# Changing an antibody Fv against a Gluconobacter protein

The target is an HTH cro/C1-type domain-containing protein from Gluconobacter.

Target sequence: MPNLTKIIARNVKALRLERDLTISIFAAKAFLSEELVSEIEEGIHRPTPEELLQISEAFQISPSRLLSDH

Starting Fv, numbered sequentially along each chain: VH: EVQLVESGGDLVKPGGSLKLSCAASGFTFSNYLMSWVRQTPDKRLEWVATISPSSVNIYYPDTVKGRFTISRDNAKNTLYLQMSSLKSEDTAMYYCTRDLYSVVPVPDPEDYWGQGTSVTVSS VL: NIMMTQSPSSLAVSAGEKVTMNCKSSQSLPDELKWLIYVAWYQQKPGQSPKLLIYWYTKRASGVPDRFTGSGSGTDFTLTISSVQTEDLAVYYCHQSSILGGWTFGGGTKLEIK

Folding the sequences together gives this model.
């Protein structure tokens, strides 16, 4: 079974960097702390459904993009 | 405090169209995931559509995909459901719902359902 | 897509009795998805819209009395009313919820008080 926490970590970091956002700016857009964003991107914190909604809305994407291997 | 008031339900003929509205008050509408759920005459509940706070993500079951369009106007605190190509099986009470999930977290999340608006599709 | 099957379709009990109603999903959720998708229970009293009783499998919604308990795992979920009151006359629906859409409801269990 794929590890969704690591998949989400990779996808969040890639999407943030693609949009040229710092962790600080992205965290503010998503209503998350910088520490939480860092932990998500490091694969340490498993996002809750509410946090996935916050992230996907900040990126203007489907939450399913965060869960995809590709 | 929280109120969801649906309107626009009517009697229509098969093949017809109808637009439902849901006026929201008592909360920050733009923060919430919103849905339409219908209750058919046999009392079964069926999910109809979901729209994210920014409208970027919209979901439908196959039963209504291509015929129904959910939308929202966050400036007017209003949710909409445009229905077309109506069939007799679309006859139901249509409820506007506010989901538990908000982009600005709250300590004790709750969902809310309106009173419903009645749609009858009959020749 | 996961279907929810409720049983029984109806039951009648005396006030003060314990009631158990069941909801079965068509397949078990992978562990990775359990955080994204949850089972909820709704109560619909006559002439009213549905009201959330239980979310996240076991958590009581605000204002819900302690006599209502949600439980279960895998594919089998249960709503228990430890001592039924006359005001508990309603139809009860189980429901699978998700921020990804794809909501499904059970067919309902009608509870009557003798």
């Amino acid at each position: 079974m794929p590890n969704l926490t690591k998949i989400i970590a990779r996808n969040v970091k890639a999407l943030r960097l693609e949009r040229d956002l710092t962790i600080s700016i992205f965290a503010a857009k998503a209503f998350l702390s910088e520490e939480l964003v860092s932990e998500i991107e490091e694969g340490i914190h498993r996002p809750t459904p509410e946090e996935l909604l916050q992230i996907s809305e900040a990126f203007q994407i489907s939450p399913s993009r965060l869960l995809s291997d590709h | 405090e929280v109120q969801l008031v649906e309107s626009g339900g009517d009697l229509v003929k098969p093949g017809g169209s109808l637009k439902l509205s849901c006026a929201a008050s008592g909360f920050t509408f733009s923060n919430y995931l919103m849905s339409w759920v219908r209750q058919t005459p046999d009392k079964r509940l069926e999910w109809v559509a979901t729209i994210s706070p920014s409208s970027v993500n919209i979901y439908y079951p196959d039963t209504v995909k291509g015929r129904f369009t959910i939308s929202r106007d966050n400036a007017k605190n209003t949710l909409y459901l445009q229905m077309s190509s109506l069939k007799s099986e679309d006859t139901a009470m249509y409820y506007c719902t506010r989901d538990l999930y908000s982009v600005v977290p709250v300590p004790d999340p709750e969902d809310y359902w309106g009173q419903g608006t009645s749609v009858t599709v009959s020749s | 897509n996961i279907m929810m099957t409720q049983s029984p379709s109806s039951l009648a009990v005396s006030a003060g009795e314990k009631v158990t109603m069941n909801c079965k999903s068509s397949q078990s959720l992978p562990d990775e998805l359990k955080w994204l998708i949850y089972v909820a229970w709704y109560q619909q009293k006559p002439g009213q819209s549905p009201k959330l009783l239980i979310y996240w499998y076991t958590k009581r919604a605000s204002g819900v009395p302690d006599r209502f308990t949600g439980s279960g795992s895998g594919t089998d979920f249960t709503l228990t009313i430890s001592s039924v009151q006359t005001e508990d006359l309603a139809v009860y629906y189980c429901h699978q919820s998700s921020i990804l859409g794809g909501w499904t409801f059970g067919g309902g269990t009608k509870l009557e008080i003798k």

All structures and binding effects here are computed rather than measured, and may be mistaken.

## Light W35H

Light W35H, in CDR-L1, is strongly disfavored by the calculation relative to the starting design, our first reference. The tryptophan rests against target L4 and R46, while the histidine variant cannot be placed reliably on the target. A smaller, more polar ring may cover this surface too poorly.

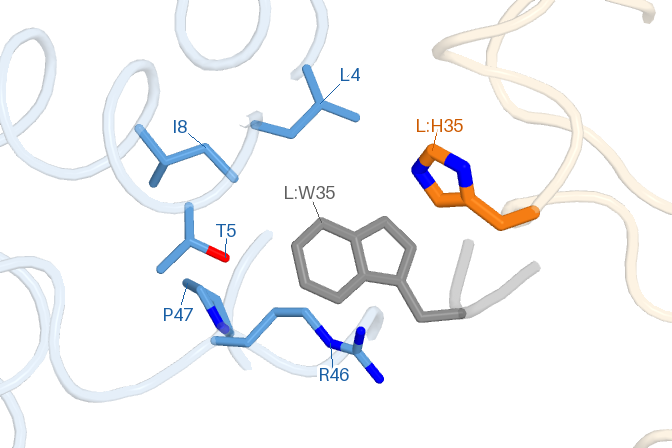
Light W35H overlaid on the reference pose, with the old side chain gray, the new one orange, and target L4, T5, I8, R46 and P47 blue. Only one of the repeated predictions is pictured each time, with dashes for its possible hydrogen bonds; the text counts only contacts that most of the models share.

## Heavy P105H

The calculation is essentially indifferent to heavy P105H in CDR-H3. Proline lies against target E50 and Q54, whereas histidine hydrogen-bonds to E50, and heavy V56 loses contact with target I61. The new bond may just offset the lost packing. The reference keeps proline.

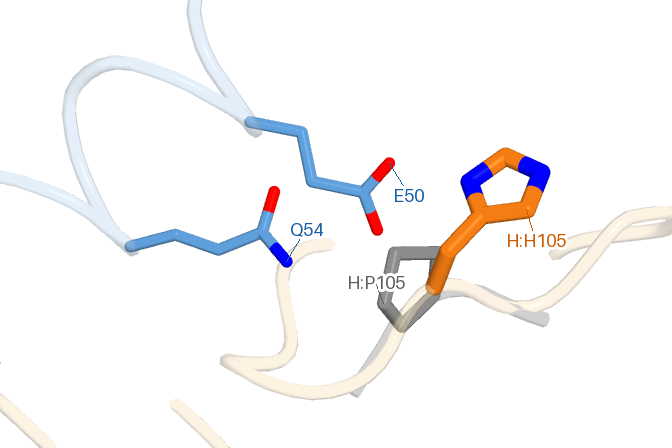
Heavy P105H beside target E50 and Q54.

## Light L36P

Light L36P, in CDR-L1, is heavily disfavored. The leucine only grazes target P49, L52 and L67, yet replacing it leaves no dependable model of the complex. Proline restricts the backbone and removes its amide hydrogen, so the cost may lie in the shape of the loop.

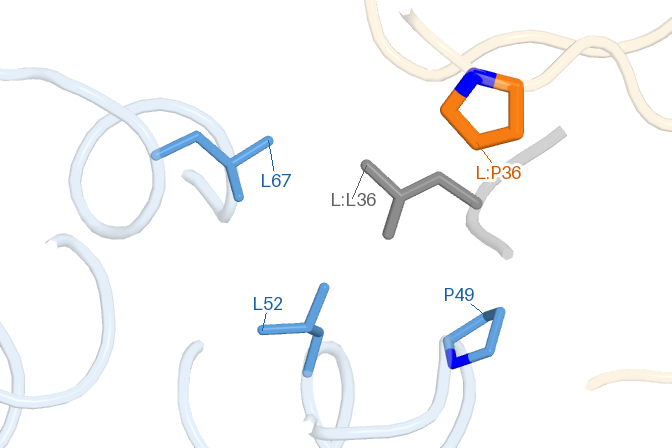
Light L36P overlaid on the reference pose near target P49, L52 and L67.

## Light L100Y

In CDR-L3, light L100Y is disfavored by the calculation. Leucine touches target P63, and tyrosine extends that contact to S64 and L67. However, light I99 loses target P49 and heavy V56 loses target I61, suggesting that the larger ring fits at the expense of packing elsewhere.

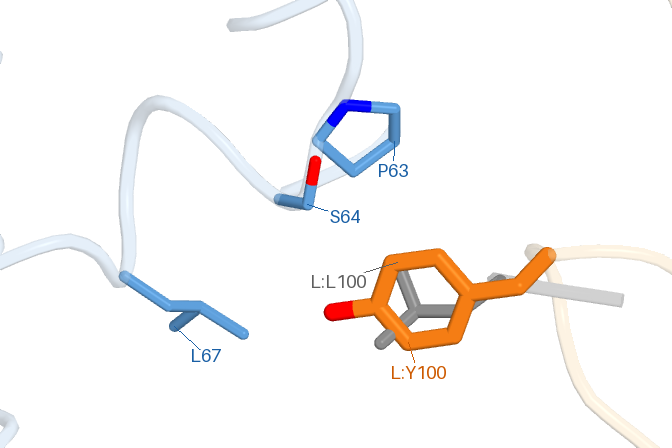
Light L100Y with target P63, S64 and L67.

## Light L100Q

The calculation strongly disfavors light L100Q. Where leucine sits on target P63, glutamine offers a flexible chain ending in an amide, and no reliable pose emerges. Burying a polar group against a nonpolar proline ring is a plausible cost.

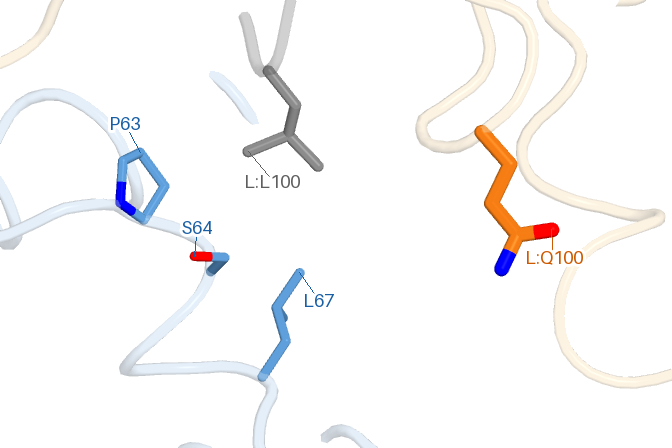
Light L100Q superimposed on the reference pose by target P63, S64 and L67.

## Light L100N

Light L100N is also strongly disfavored. With this shorter amide replacing the leucine against target P63, the binding arrangement is again uncertain. Taken together, tyrosine, glutamine and asparagine suggest that the site suits a nonpolar side chain of moderate size, and leucine stays.

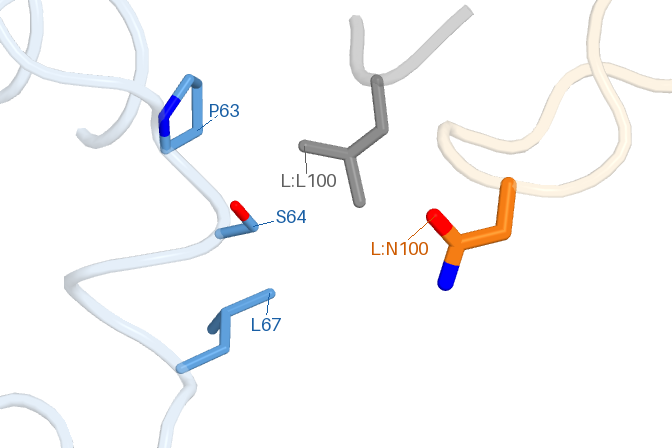
Light L100N superimposed on the reference pose by target P63, S64 and L67.

## Heavy P105W

Heavy P105W is disfavored by a wide margin. Proline fits against target E50 and Q54, but the tryptophan variant has no trustworthy pose to inspect. Because histidine is tolerated here, tryptophan's bulk is a likelier cause than the loss of proline itself.

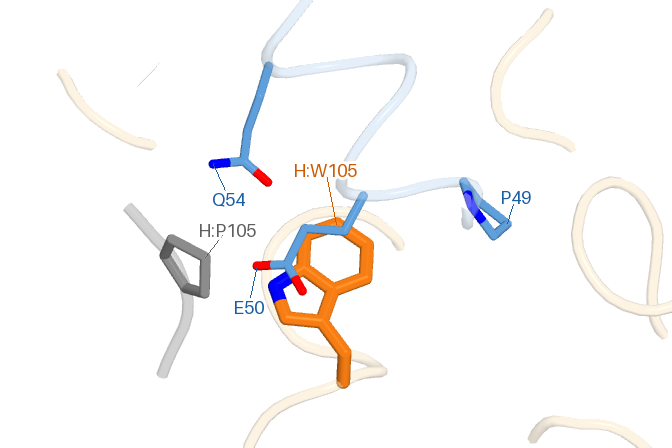
Heavy P105W overlaid on the reference pose near target P49, E50 and Q54.

## Heavy Y59F/light W35D

The pair heavy Y59F/light W35D, in CDR-H2 and CDR-L1, is disfavored. Heavy Y59 brushes target S62 and P63, while phenylalanine makes no lasting contact. At light 35, aspartate trades packing against target L4 and R46 for a salt bridge to R46. Light E32 also gains a backbone hydrogen bond with target R46, and heavy N57 loses its packing against target S62. The polar gains may not repay the lost packing, although neither change can be blamed alone.

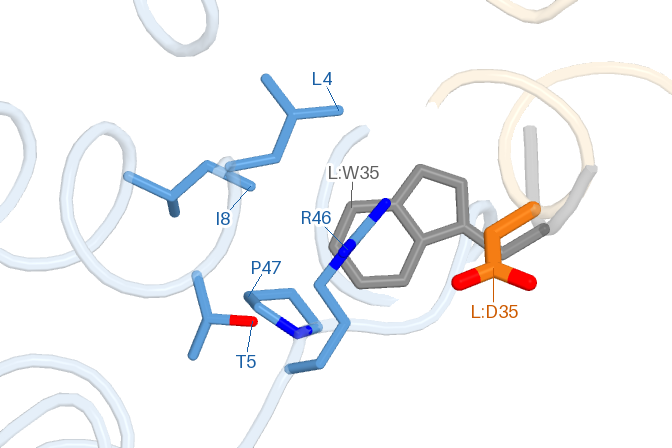
Light W35D with target L4, T5, I8, R46 and P47.

## Heavy S54Q

The calculation disfavors heavy S54Q in CDR-H2. Serine hydrogen-bonds to target E57 and Q60 through its side chain and also has a backbone bond with E57. Glutamine keeps only the backbone bond, probably because it is too long for the same geometry. Heavy P105 also loses target Q54, and light I99 loses target P63.

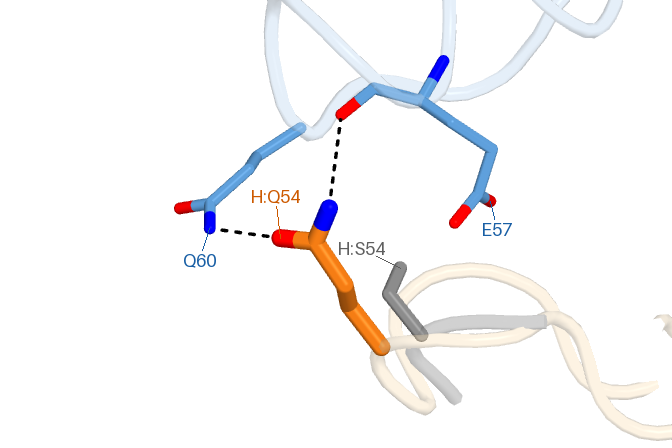
Heavy S54Q beside target E57 and Q60.

## Light W56K

Light W56K, in CDR-L2, is favored by the calculation and becomes the reference. The tryptophan has no consistent target contact, whereas lysine forms a salt bridge with E50 on a target helix. Light Y38 also joins in, packing against target P49 and hydrogen-bonding to E50. A flexible, positively charged side chain appears well matched to this acidic spot.

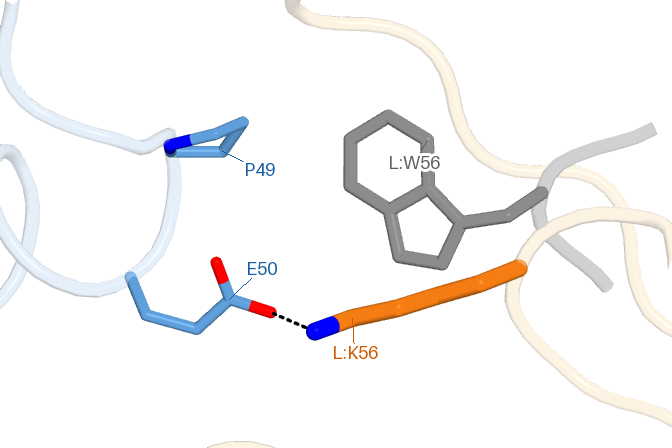
Light W56K near target P49 and E50.

## Heavy V56D/light E32M

Against the new reference, heavy V56D/light E32M is strongly disfavored. Heavy V56, in CDR-H2, leans on target Q60 and I61, while light E32, in CDR-L1, only skims target L4 and R46. The variant gives no reliable pose. Aspartate could be repelled by target E57, which its loop contacts, but the two changes' effects cannot be separated.

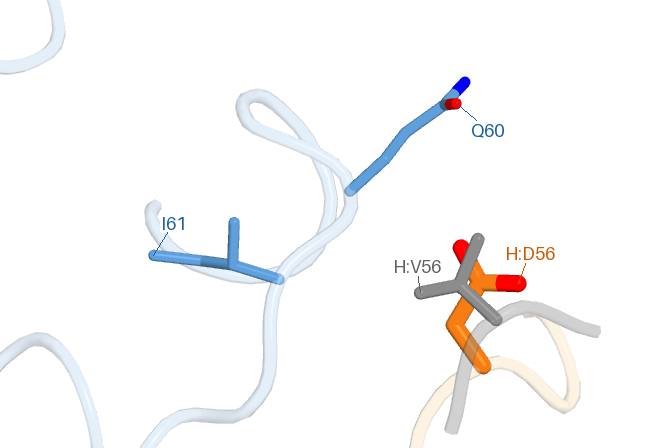
Heavy V56D with target Q60 and I61.

## Heavy P53K

Heavy P53K, in CDR-H2, comes out disfavored. Like proline, lysine lies against target E57. It adds a backbone hydrogen bond but no salt bridge, and heavy V103 loses its own contact with that glutamate. Proline's rigidity may help organize this loop. Notice that bringing opposite charges close does not guarantee that they pair.

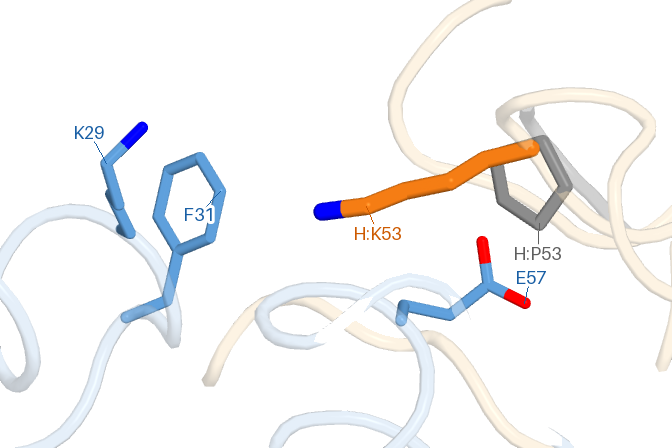
Heavy P53K among target K29, F31 and E57.

## Light W35Y/G102P

The calculation favors light W35Y/G102P, and both changes enter the reference. Just before this change, light W35 covers target I8, R46, T48, P49 and L52. Tyrosine instead packs against L4, R46 and P49 and hydrogen-bonds to the backbone of P47. Elsewhere, heavy S54 regains a hydrogen bond to target Q60, heavy Y101 meets target P49, and light L33 meets target L4.

An aromatic ring with a hydroxyl seems to suit this target loop. Light 102, in CDR-L3, has no stable target contact as either residue, but proline could stiffen its loop, so the credit belongs to the pair.

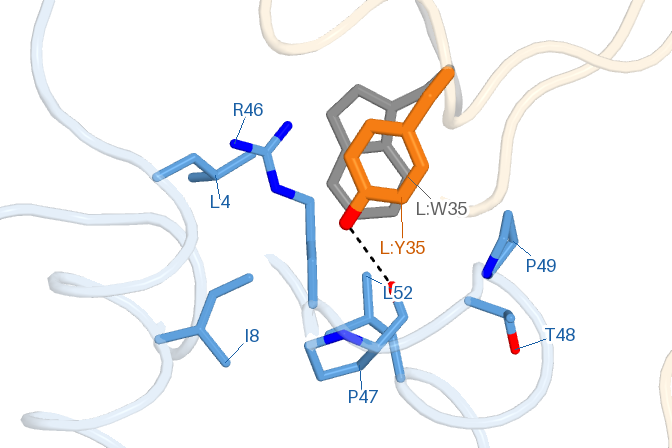
Light W35Y with target L4, I8, R46, P47, T48, P49 and L52.

## Heavy L33M

Heavy L33M, in CDR-H1, is favored and carried forward. Leucine makes no persistent contact, while methionine reaches L53 on a target helix. Its longer, unbranched chain probably closes a small gap while keeping the site nonpolar.

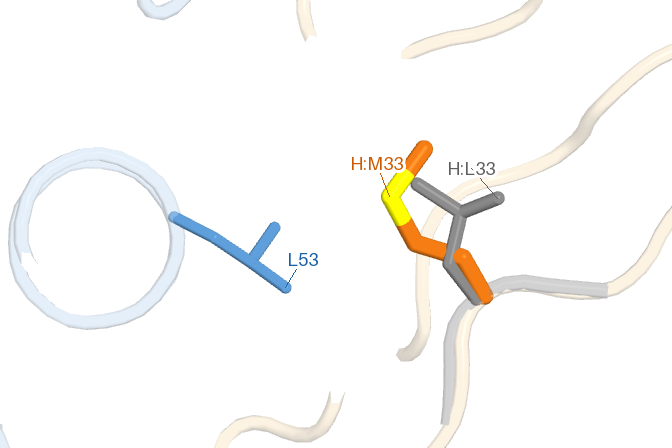
Heavy L33M beside target L53.

## Light Y35D/Y38L

The double CDR-L1 change light Y35D/Y38L is strongly disfavored. Light Y35 packs against target L4, R46 and P49 and bonds to the P47 backbone, whereas aspartate scarcely reaches R46 and P49. Light Y38 lies against target P49 and E50 and hydrogen-bonds to E50, and leucine keeps none of this. The binder also shifts on the target, suggesting that the two rings together help position it.

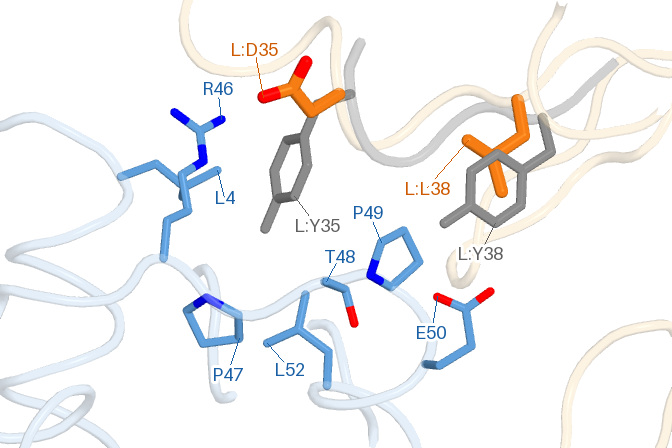
Light Y35D/Y38L with target L4, R46, P47, T48, P49, E50 and L52.

## Light K59N

Light K59N, in CDR-L2, is neither favored nor disfavored to any clear degree. Neither residue holds a contact with the target, which probably explains why losing the charge matters little. The reference retains lysine.

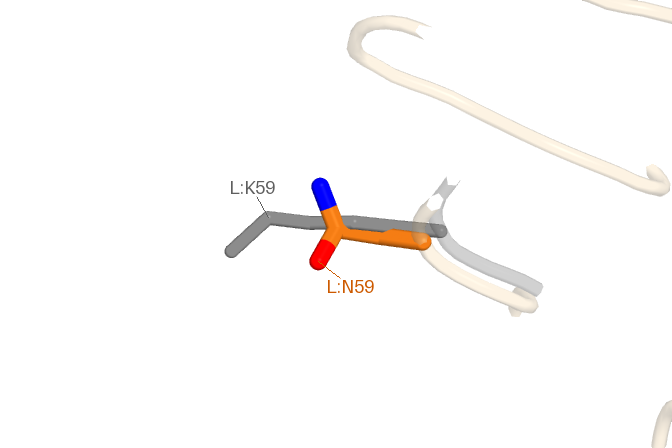
Light K59N, with no target residue near enough to draw.

## What the target wants from a binder

The best design carries heavy L33M and light W35Y/W56K/G102P. The calculation strongly favors it over the start and predicts its interface with confidence.

Final sequences: VH: EVQLVESGGDLVKPGGSLKLSCAASGFTFSNYMMSWVRQTPDKRLEWVATISPSSVNIYYPDTVKGRFTISRDNAKNTLYLQMSSLKSEDTAMYYCTRDLYSVVPVPDPEDYWGQGTSVTVSS VL: NIMMTQSPSSLAVSAGEKVTMNCKSSQSLPDELKYLIYVAWYQQKPGQSPKLLIYKYTKRASGVPDRFTGSGSGTDFTLTISSVQTEDLAVYYCHQSSILGPWTFGGGTKLEIK

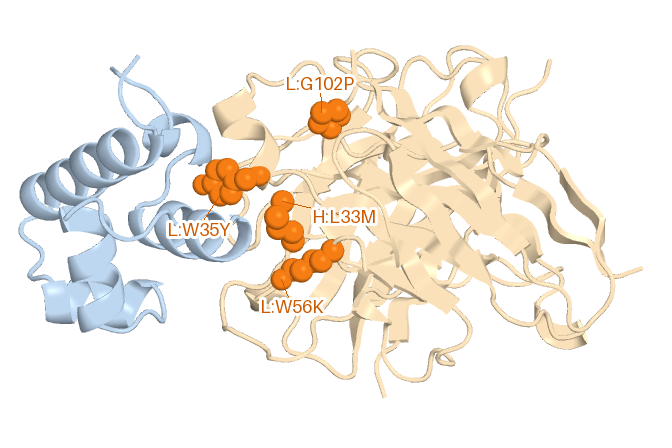
The final complex, with the target pale blue, the binder pale orange and side chains that differ from the start as orange spheres.

The predictions favor aromatic cover around target L4, R46 and P49, supplied by light Y35 and Y38, which also hydrogen-bond to the target's P47 backbone and E50, respectively. They favor a positive partner for target E50 at light 56, and small polar residues around target E57 and Q60, as at heavy S52 and S54, with proline between them.

Nonpolar side chains of moderate size carry much of the remaining modelled interface. Heavy M33 and V103 cover target L53, heavy V104 meets target F31, and light L36, I99 and L100 share the surface formed by target P49, L52, P63 and L67.

The predictions argue against amides or tyrosine at light 100, histidine at light 35, proline at light 36, tryptophan at heavy 105, glutamine at heavy 54 and lysine at heavy 53. Aspartate at light 35 or heavy 56 appears only in disfavored pairs, so that warning is less certain. Overall, they favor new contacts that leave the aromatic cover and close hydrogen bonds largely in place.